User: The target is methylated-DNA--[protein]-cysteine S-methyltransferase from Gammaproteobacteria.

Target sequence: MTNTDTSIQTKIYHTVSCVPKGTVSSYGQIADLAGLPGRARAVGYWLKRTPQNLVLPWHRVLRADGKIAFPPGSETFIEQRNRLIDEGVAVKYNRVELDKFGWKPDLSVLLHQLYY

Starting minibinder sequence: SEEKRKEFLEKFEKAFEEFLAGIPFRIAELKKDKGGPDAKLTASEIENILRDAFMGFLKAVIDLIREFQ

Here is the predicted structure of the unmutated complex.
């Protein structure tokens, strides 16, 4: 498989799928690890457009400051918060402590899981 | 080949320059979230910025190696 044959969408979805249960990432970290530095907005764009037949842990992706990106009280906000809590991620109102719950992929992940 | 070696080195150098430039950029972005350029960052926040920047660089290098295999 060559990098030129793999779409931006596929790179983003694969990278998001690698975020472990009980951890969170940011739009910027996903972009970096997908080989798309500076393209954090593309991550948000494609996550909003995830096909219904594709199950992704979109709830594990947050803003760089650890905030849930959806308006508090919205259906999506409540769903994201509940999924995170169910996975053991502490959510204080709309924010997760990235120091504590942030995904820290090691070399094994980079070598064996994050290829496109 | 000499052309491929030169191209690899150019892309590696570019990735390293982006890594270095990314650190003050990430610091500035976090400071903005915390109230502006005079905001203080914790040691943990600085460590996370450095770790994230370095892991992004490693990923870029791994991708580059795979491209030139």
């Amino acid at each position: 498989m060559t990098n030129t044959d793999t779409s931006i969408q596929t790179k983003i979805y694969h990278t998001v799928s690698c975020v472990p249960k009980g951890t969170v990432s940011s739009y910027g970290q996903i972009a970096d690890l997908a080989g798309l530095p500076g393209r954090a907005r593309a991550v948000g764009y494609w996550l909003k457009r995830t096909p219904q037949n594709l199950v992704l842990p979109w709830h594990r992706v947050l803003r760089a400051d650890g905030k849930i990106a959806f308006p508090p009280g919205s259906e999506t906000f409540i769903e994201q918060r509940n999924r995170l809590i169910d996975e053991g991620v502490a959510v204080k109102y709309n924010r997760v402590e990235l120091d504590k719950f942030g995904w820290k992929p090691d070399l094994s992940v980079l070598l064996h899981q994050l290829y496109y | 080949s000499e052309e491929k070696r030169k191209e690899f080195l150019e892309k590696f150098e570019k990735a390293f320059e982006e890594f270095l430039a990314g650190i003050p950029f990430r610091i500035a972005e976090l400071k903005k979230d915390k109230g502006g350029p005079d905001a203080k960052l914790t040691a943990s926040e600085i460590e996370n910025i450095l770790r994230d920047a370095f892991m992004g660089f490693l990923k870029a290098v791994i991708d580059l190696i795979r491209e030139f295999q």

Advisor: All structures and effects described here are a model's predictions, plausible but not verified by measurement.

User: Is Phe54Leu, in the binder's second helix, likely to make it stickier toward the target?

Advisor: The starting design, our template, has no reliable placement on the target, so Phe54 has no assignable partners. No, predicted binding is about unchanged, and the template stays. The candidate with the smaller leucine is not reliably placed either.

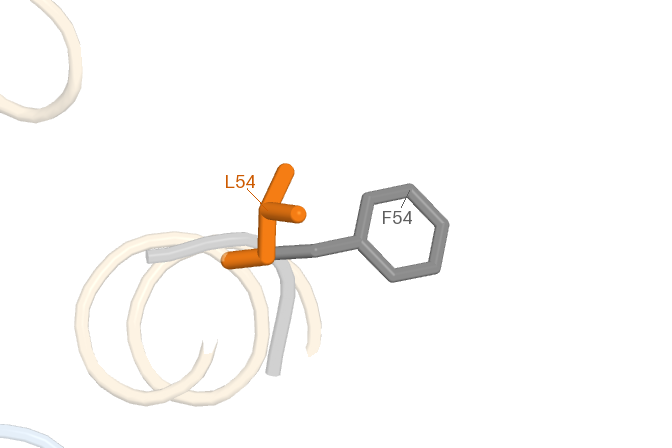
Phe54Leu, with the old side chain gray and the new one orange; target residues, blue when shown, are too distant to appear. Each close-up shows one of several predicted models, with close polar atoms joined by dashes; the description keeps to bonds found in a majority of the models.

User: Arg26Pro + Arg51Met, one in each helix: good idea or bad idea for binding?

Advisor: Neither arginine has a known partner. Bad idea; predicted binding drops. The docking remains uncertain. Proline may distort the first helix, and two positive charges disappear, but these effects cannot be separated.

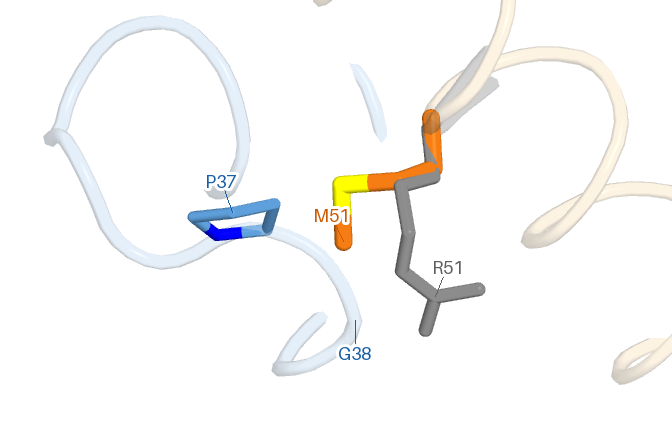
Arg51Met, with target residues Pro37 and Gly38.

User: Relative to the template, is Asp52Ala, in the second helix, a tighter or a looser binder?

Advisor: What Asp52 touches is unresolved. Looser, the model predicts. Alanine cannot form the side-chain hydrogen bonds that aspartate can, which may matter, though no dependable contacts show it.

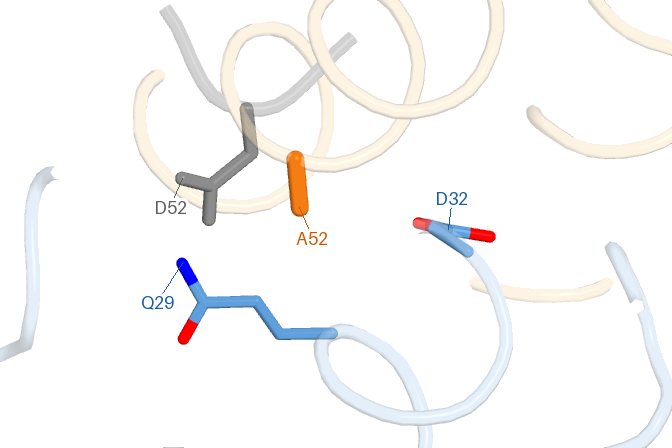
Asp52Ala, with target residues Gln29 and Asp32.

User: Can you tell me whether Arg51Leu alone improves or worsens binding?

Advisor: This second-helix arginine has no established contacts. The change worsens predicted binding, and the placement stays unsettled. A charged, water-friendly side chain may suit this position better than a greasy one.

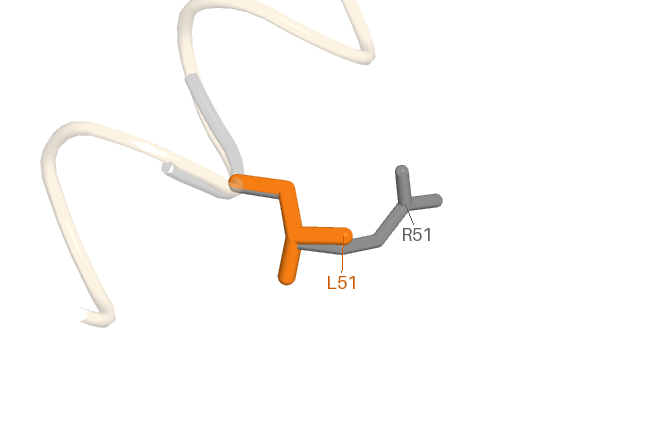
Arg51Leu, with no target residue near enough to draw.

User: Is Arg26Leu, in the first helix, likely to make the binder stickier?

Advisor: Arg26's partners are undetermined. No, likely less sticky, with the docking still unclear. Leucine is comfortable in helices, so the loss suggests that arginine's charge or hydrogen bonding is useful here.

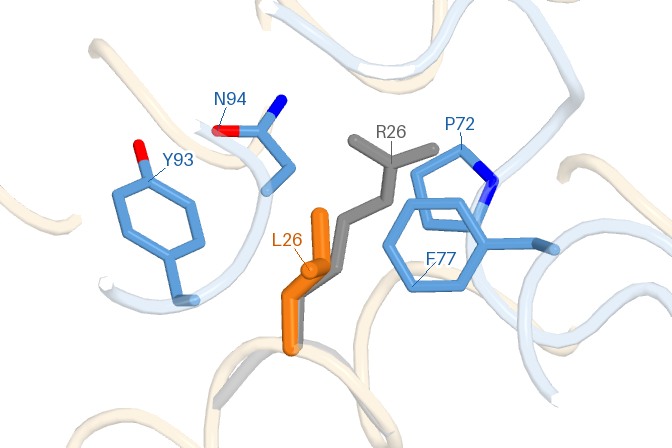
Arg26Leu, with target residues Pro72, Phe77, Tyr93 and Asn94.

User: Ile62Lys, in the second helix: good idea or bad idea?

Advisor: Ile62 cannot be paired with any target residue in this template. Bad idea; modelled affinity falls. Lysine's contacts are uncertain too, but its charge would be costly wherever isoleucine is normally buried.

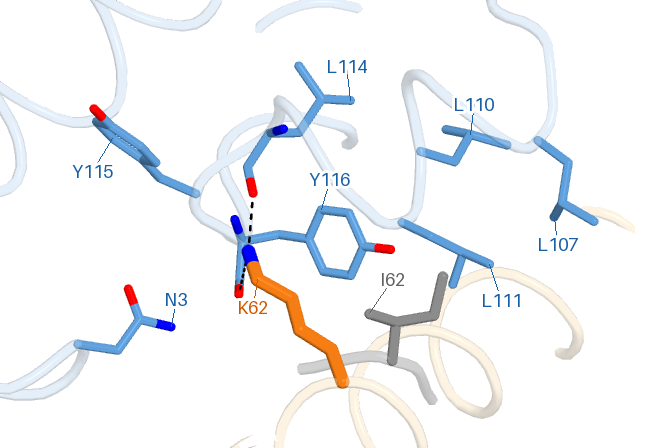
Ile62Lys, with target residues including Leu107, Leu110, Leu111 and Leu114.

User: Is Arg66Ala, near the end of that helix, tighter or looser than the template?

Advisor: Arg66 has no trustworthy contacts to start from. Looser, by prediction. The candidate finds no definite position, so I can only infer that arginine's long, polar side chain contributes something.

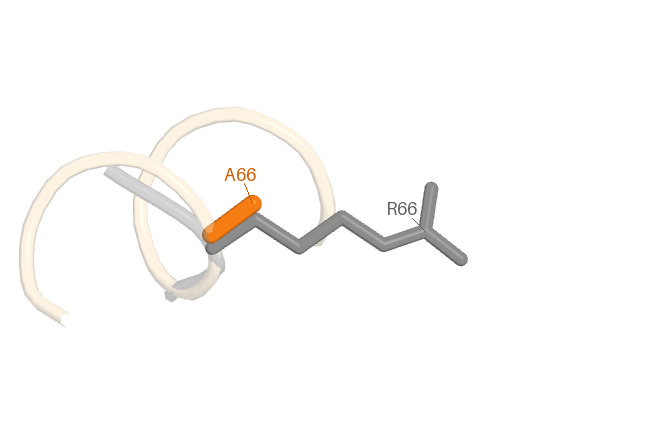
Arg66Ala, with no target residue in drawing range.

User: Does Arg26Asn improve or worsen binding?

Advisor: This again replaces the first-helix arginine whose partners are unknown. It worsens computed binding and leaves the docking unresolved. As both leucine and polar asparagine fall short, the position may need length and positive charge.

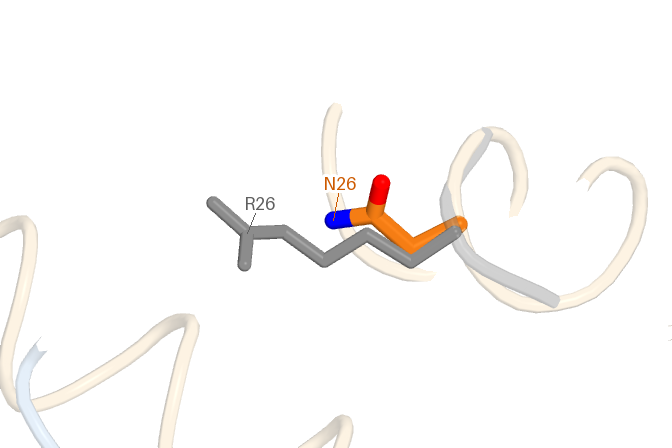
Arg26Asn, with no target residue close enough to show.

User: Is Phe16Tyr, in the first helix, likely to make the binder stickier?

Advisor: No target neighbour can be assigned to Phe16. No, likely less sticky. The added hydroxyl might disturb hydrophobic packing, but there are no reliable contacts to explain the result.

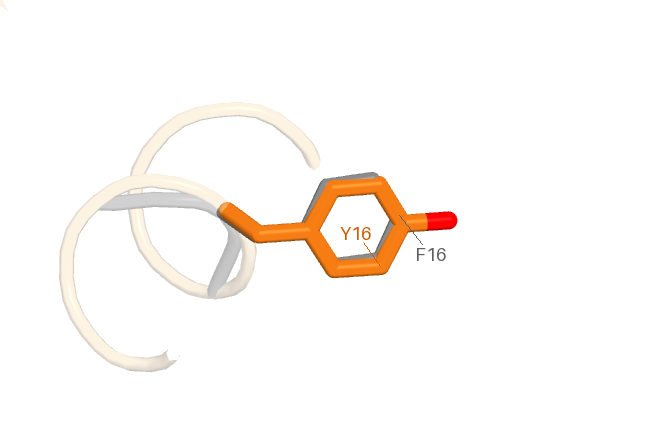
Phe16Tyr, with the target too distant to draw.

User: Asp33Tyr, late in the first helix: good idea or bad idea?

Advisor: Asp33's surroundings on the target are unclear. Bad idea; binding is expected to drop. The placement remains doubtful, though a bulky neutral ring is plausibly a poor substitute for a small acid.

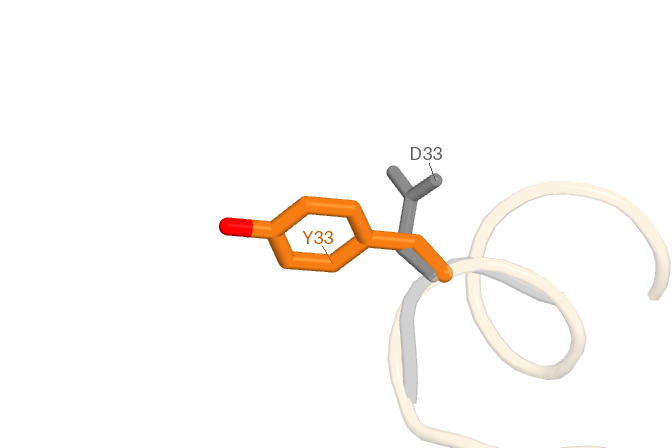
Asp33Tyr, with no target residue near enough to appear.

User: Is Arg51Phe + Ala53Pro, both in the second helix, tighter or looser than the template?

Advisor: Neither original residue has defined contacts. Looser in the model, again without settled docking. Proline may kink the helix, and every hydrophobic replacement of Arg51 has accompanied a loss, so either change could be responsible.

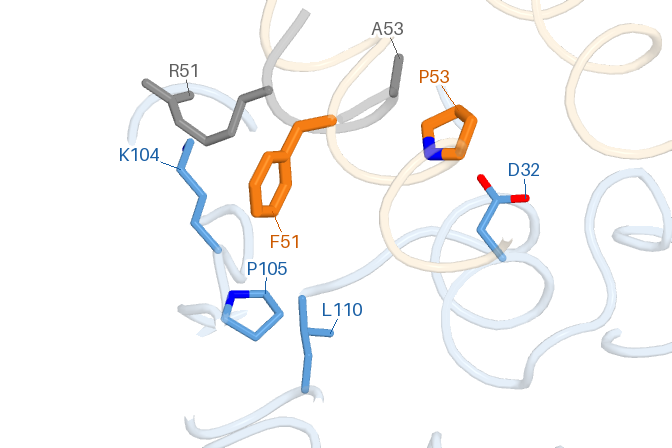
Arg51Phe + Ala53Pro, with target residues Asp32, Lys104, Pro105 and Leu110.

User: Can you tell me whether Phe19Met, in the first helix, improves or worsens binding?

Advisor: Phe19 has no identifiable partner. The change greatly improves predicted binding, and this candidate becomes the template. The binder now takes a defined position, with Met19 just grazing target Pro37. So light a contact hardly explains the gain; perhaps flexible methionine permits a fit that the rigid ring obstructs.

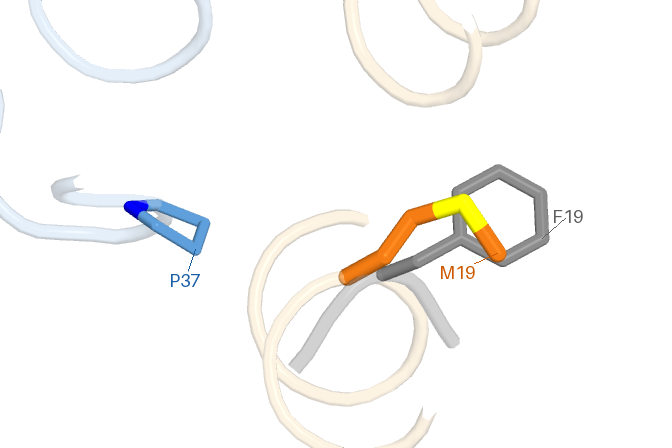
Phe19Met, with target residue Pro37.

User: Is adding Lys40Glu, in the loop between the helices, likely to make the binder stickier?

Advisor: Lys40 makes no lasting contact with the target. Yes, likely stickier, and the change joins Phe19Met in the template. Glu40 has no consistent partner either, so contacts do not explain the gain. The charge reversal might act through loop shape or longer-range electrostatics.

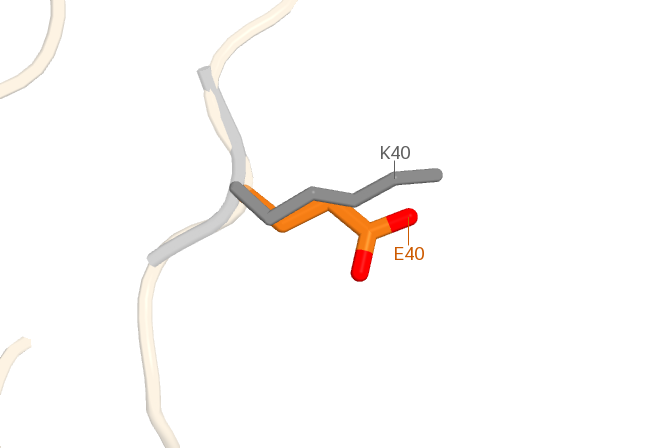
Lys40Glu, with no target residue within drawing distance.

User: Asn48Glu, in the second helix: good idea or bad idea?

Advisor: Asn48 lightly brushes target Asp99 and Lys104. Bad idea; predicted binding drops sharply. Glu48 leaves those neighbours and only skims target Gln29. A longer, charged side chain probably fits poorly here, and this one may also be repelled by target Asp99.

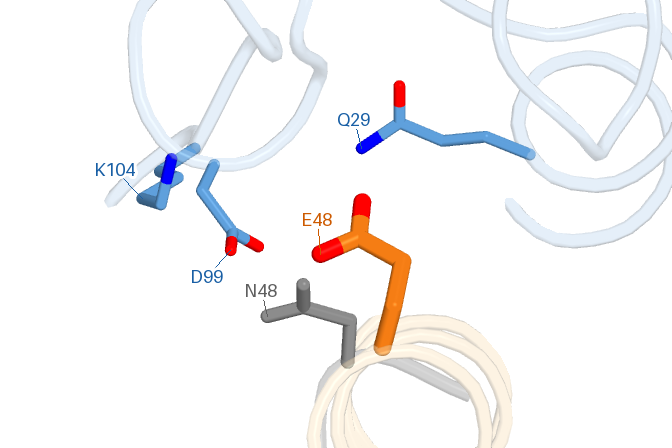
Asn48Glu, with target residues Gln29, Asp99 and Lys104.

User: Is Arg66Lys tighter or looser than the template?

Advisor: Arg66 now hydrogen-bonds from the second helix to the backbone of target Leu111 and rests against target Tyr115. Looser, the model says. Lysine keeps the tyrosine contact but loses the bond, and binder Lys59 also loses its hydrogen bond to the backbone of target Leu114. Together with the alanine result, this suggests that arginine's reach and hydrogen-bonding head matter beyond charge alone.

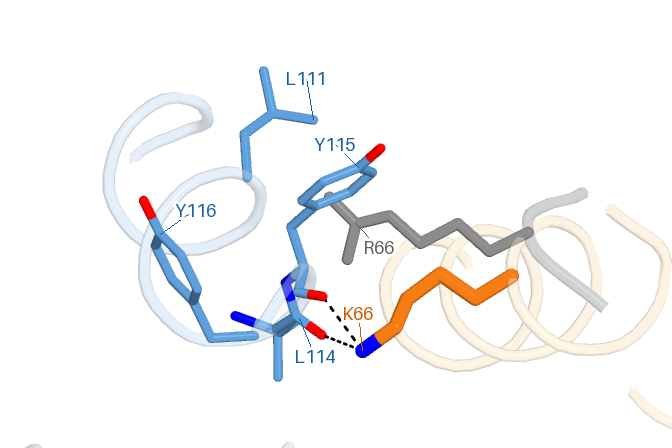
Arg66Lys, with target residues Leu111, Leu114, Tyr115 and Tyr116.

User: Does Glu18Asp + Lys32Met, both in the first helix, improve or worsen binding?

Advisor: Glu18 only just reaches target Pro37, while Lys32 sits near the similarly charged target Arg41. The pair improves predicted binding, and both changes enter the template. Asp18 keeps the faint proline contact, and Met32 has no persistent partner. Relief of charge repulsion is a plausible reason, but neither change is tested alone.

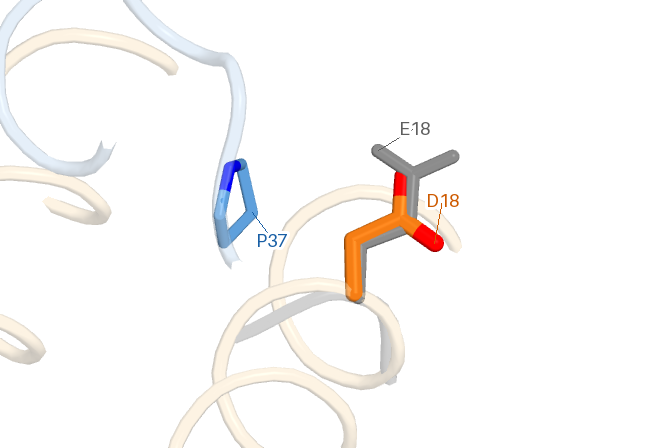
Glu18Asp, with target residue Pro37.

User: Is Glu67Phe, near the binder's C-terminus, likely to make it stickier?

Advisor: Glu67 has no regular contact with the target. No, likely far less sticky, and the binder loses its defined placement. No direct contact accounts for this; an exposed aromatic ring may encourage competing arrangements, or the glutamate may support the second helix.

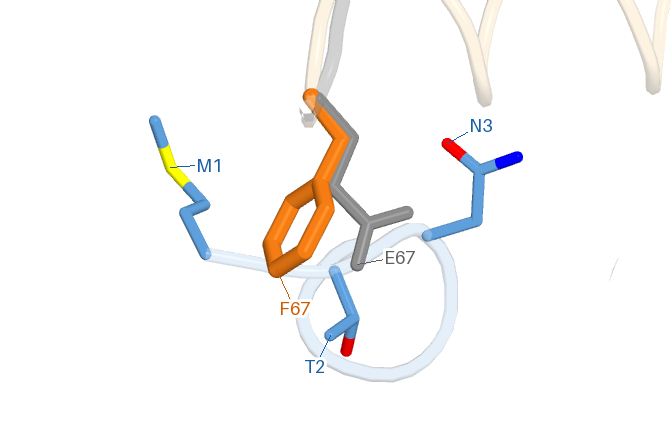
Glu67Phe, with target residues Met1, Thr2 and Asn3.

User: Asp33Tyr + Asn48Lys, one in each helix: good idea or bad idea?

Advisor: In this template, binder Asp33 forms a salt bridge with target Arg63 and hydrogen-bonds to the backbone of target Ala64 and Asp65, nestling against Arg63 and Asp65 despite the latter's like charge. Binder Asn48 hydrogen-bonds to target Asp99. Bad idea; predicted binding falls steeply, and the docking becomes unreliable. Larger side chains probably disrupt these close polar contacts, though the pair does not reveal each change's share.

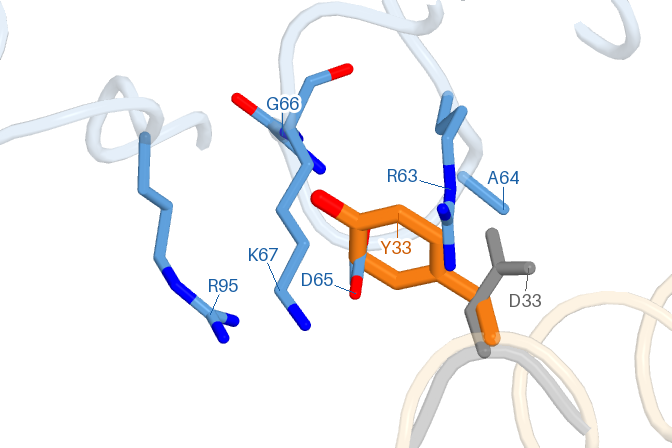
Asp33Tyr, with target residues including Arg63, Ala64 and Asp65.

User: Which design is best overall, and what does this target want from a binder?

Advisor: The best carries Glu18Asp + Phe19Met + Lys32Met + Lys40Glu. It has a confidently modelled interface and is predicted to bind far better than the start.

Its sequence: SEEKRKEFLEKFEKAFEDMLAGIPFRIAELKMDKGGPDAELTASEIENILRDAFMGFLKAVIDLIREFQ

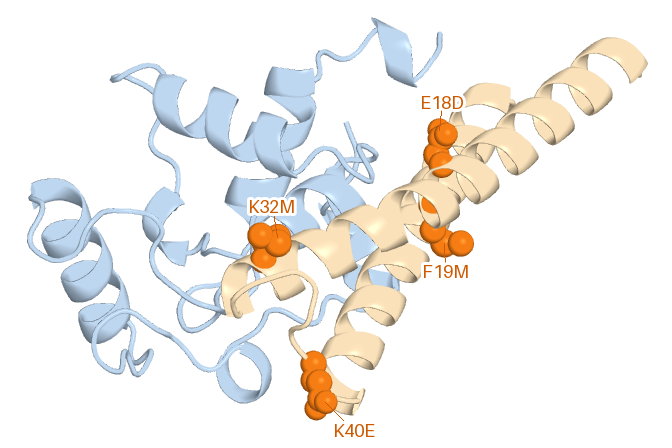
The whole final complex, with the target pale blue, the binder pale orange and the side chains that differ from the start as orange spheres.

On the binder's first helix, the predictions favor two charged anchors. Arg26 forms a salt bridge with target Asp32 and lies against target Gly28, while the short acid Asp33 engages target Arg63 and the adjoining loop backbone. Hydrophobic side chains accompany them, with binder Phe25 against target Gly38 and binder Leu30 against target Ala64 and Asp65.

On the second helix, they favor compact polar residues followed by a hydrophobic strip. Binder Ser44 and Asn48 hydrogen-bond to target Asp99, and binder Asp52 to target Gln29. Binder Met55, Leu58 and Ile62 gather around target Leu110, while binder Lys59 and Arg66 bond to the target backbone at Leu114 and Leu111, respectively. Binder positions 25, 30, 44, 55, 58 and 59 are never varied, so their roles rest on the modelled structure alone.

At binder positions with little direct contact, the predictions favor methionine over phenylalanine at 19, glutamate over lysine at 40, and Asp18 with Met32 as a pair. They disfavor replacing Arg26 or Arg66, trimming Asp52 to alanine, putting long charged side chains at 48 or 62, making 51 hydrophobic, and introducing tyrosine at 16 or 33 or phenylalanine at 67. New prolines within the helices also look best avoided, although they appear only alongside other changes.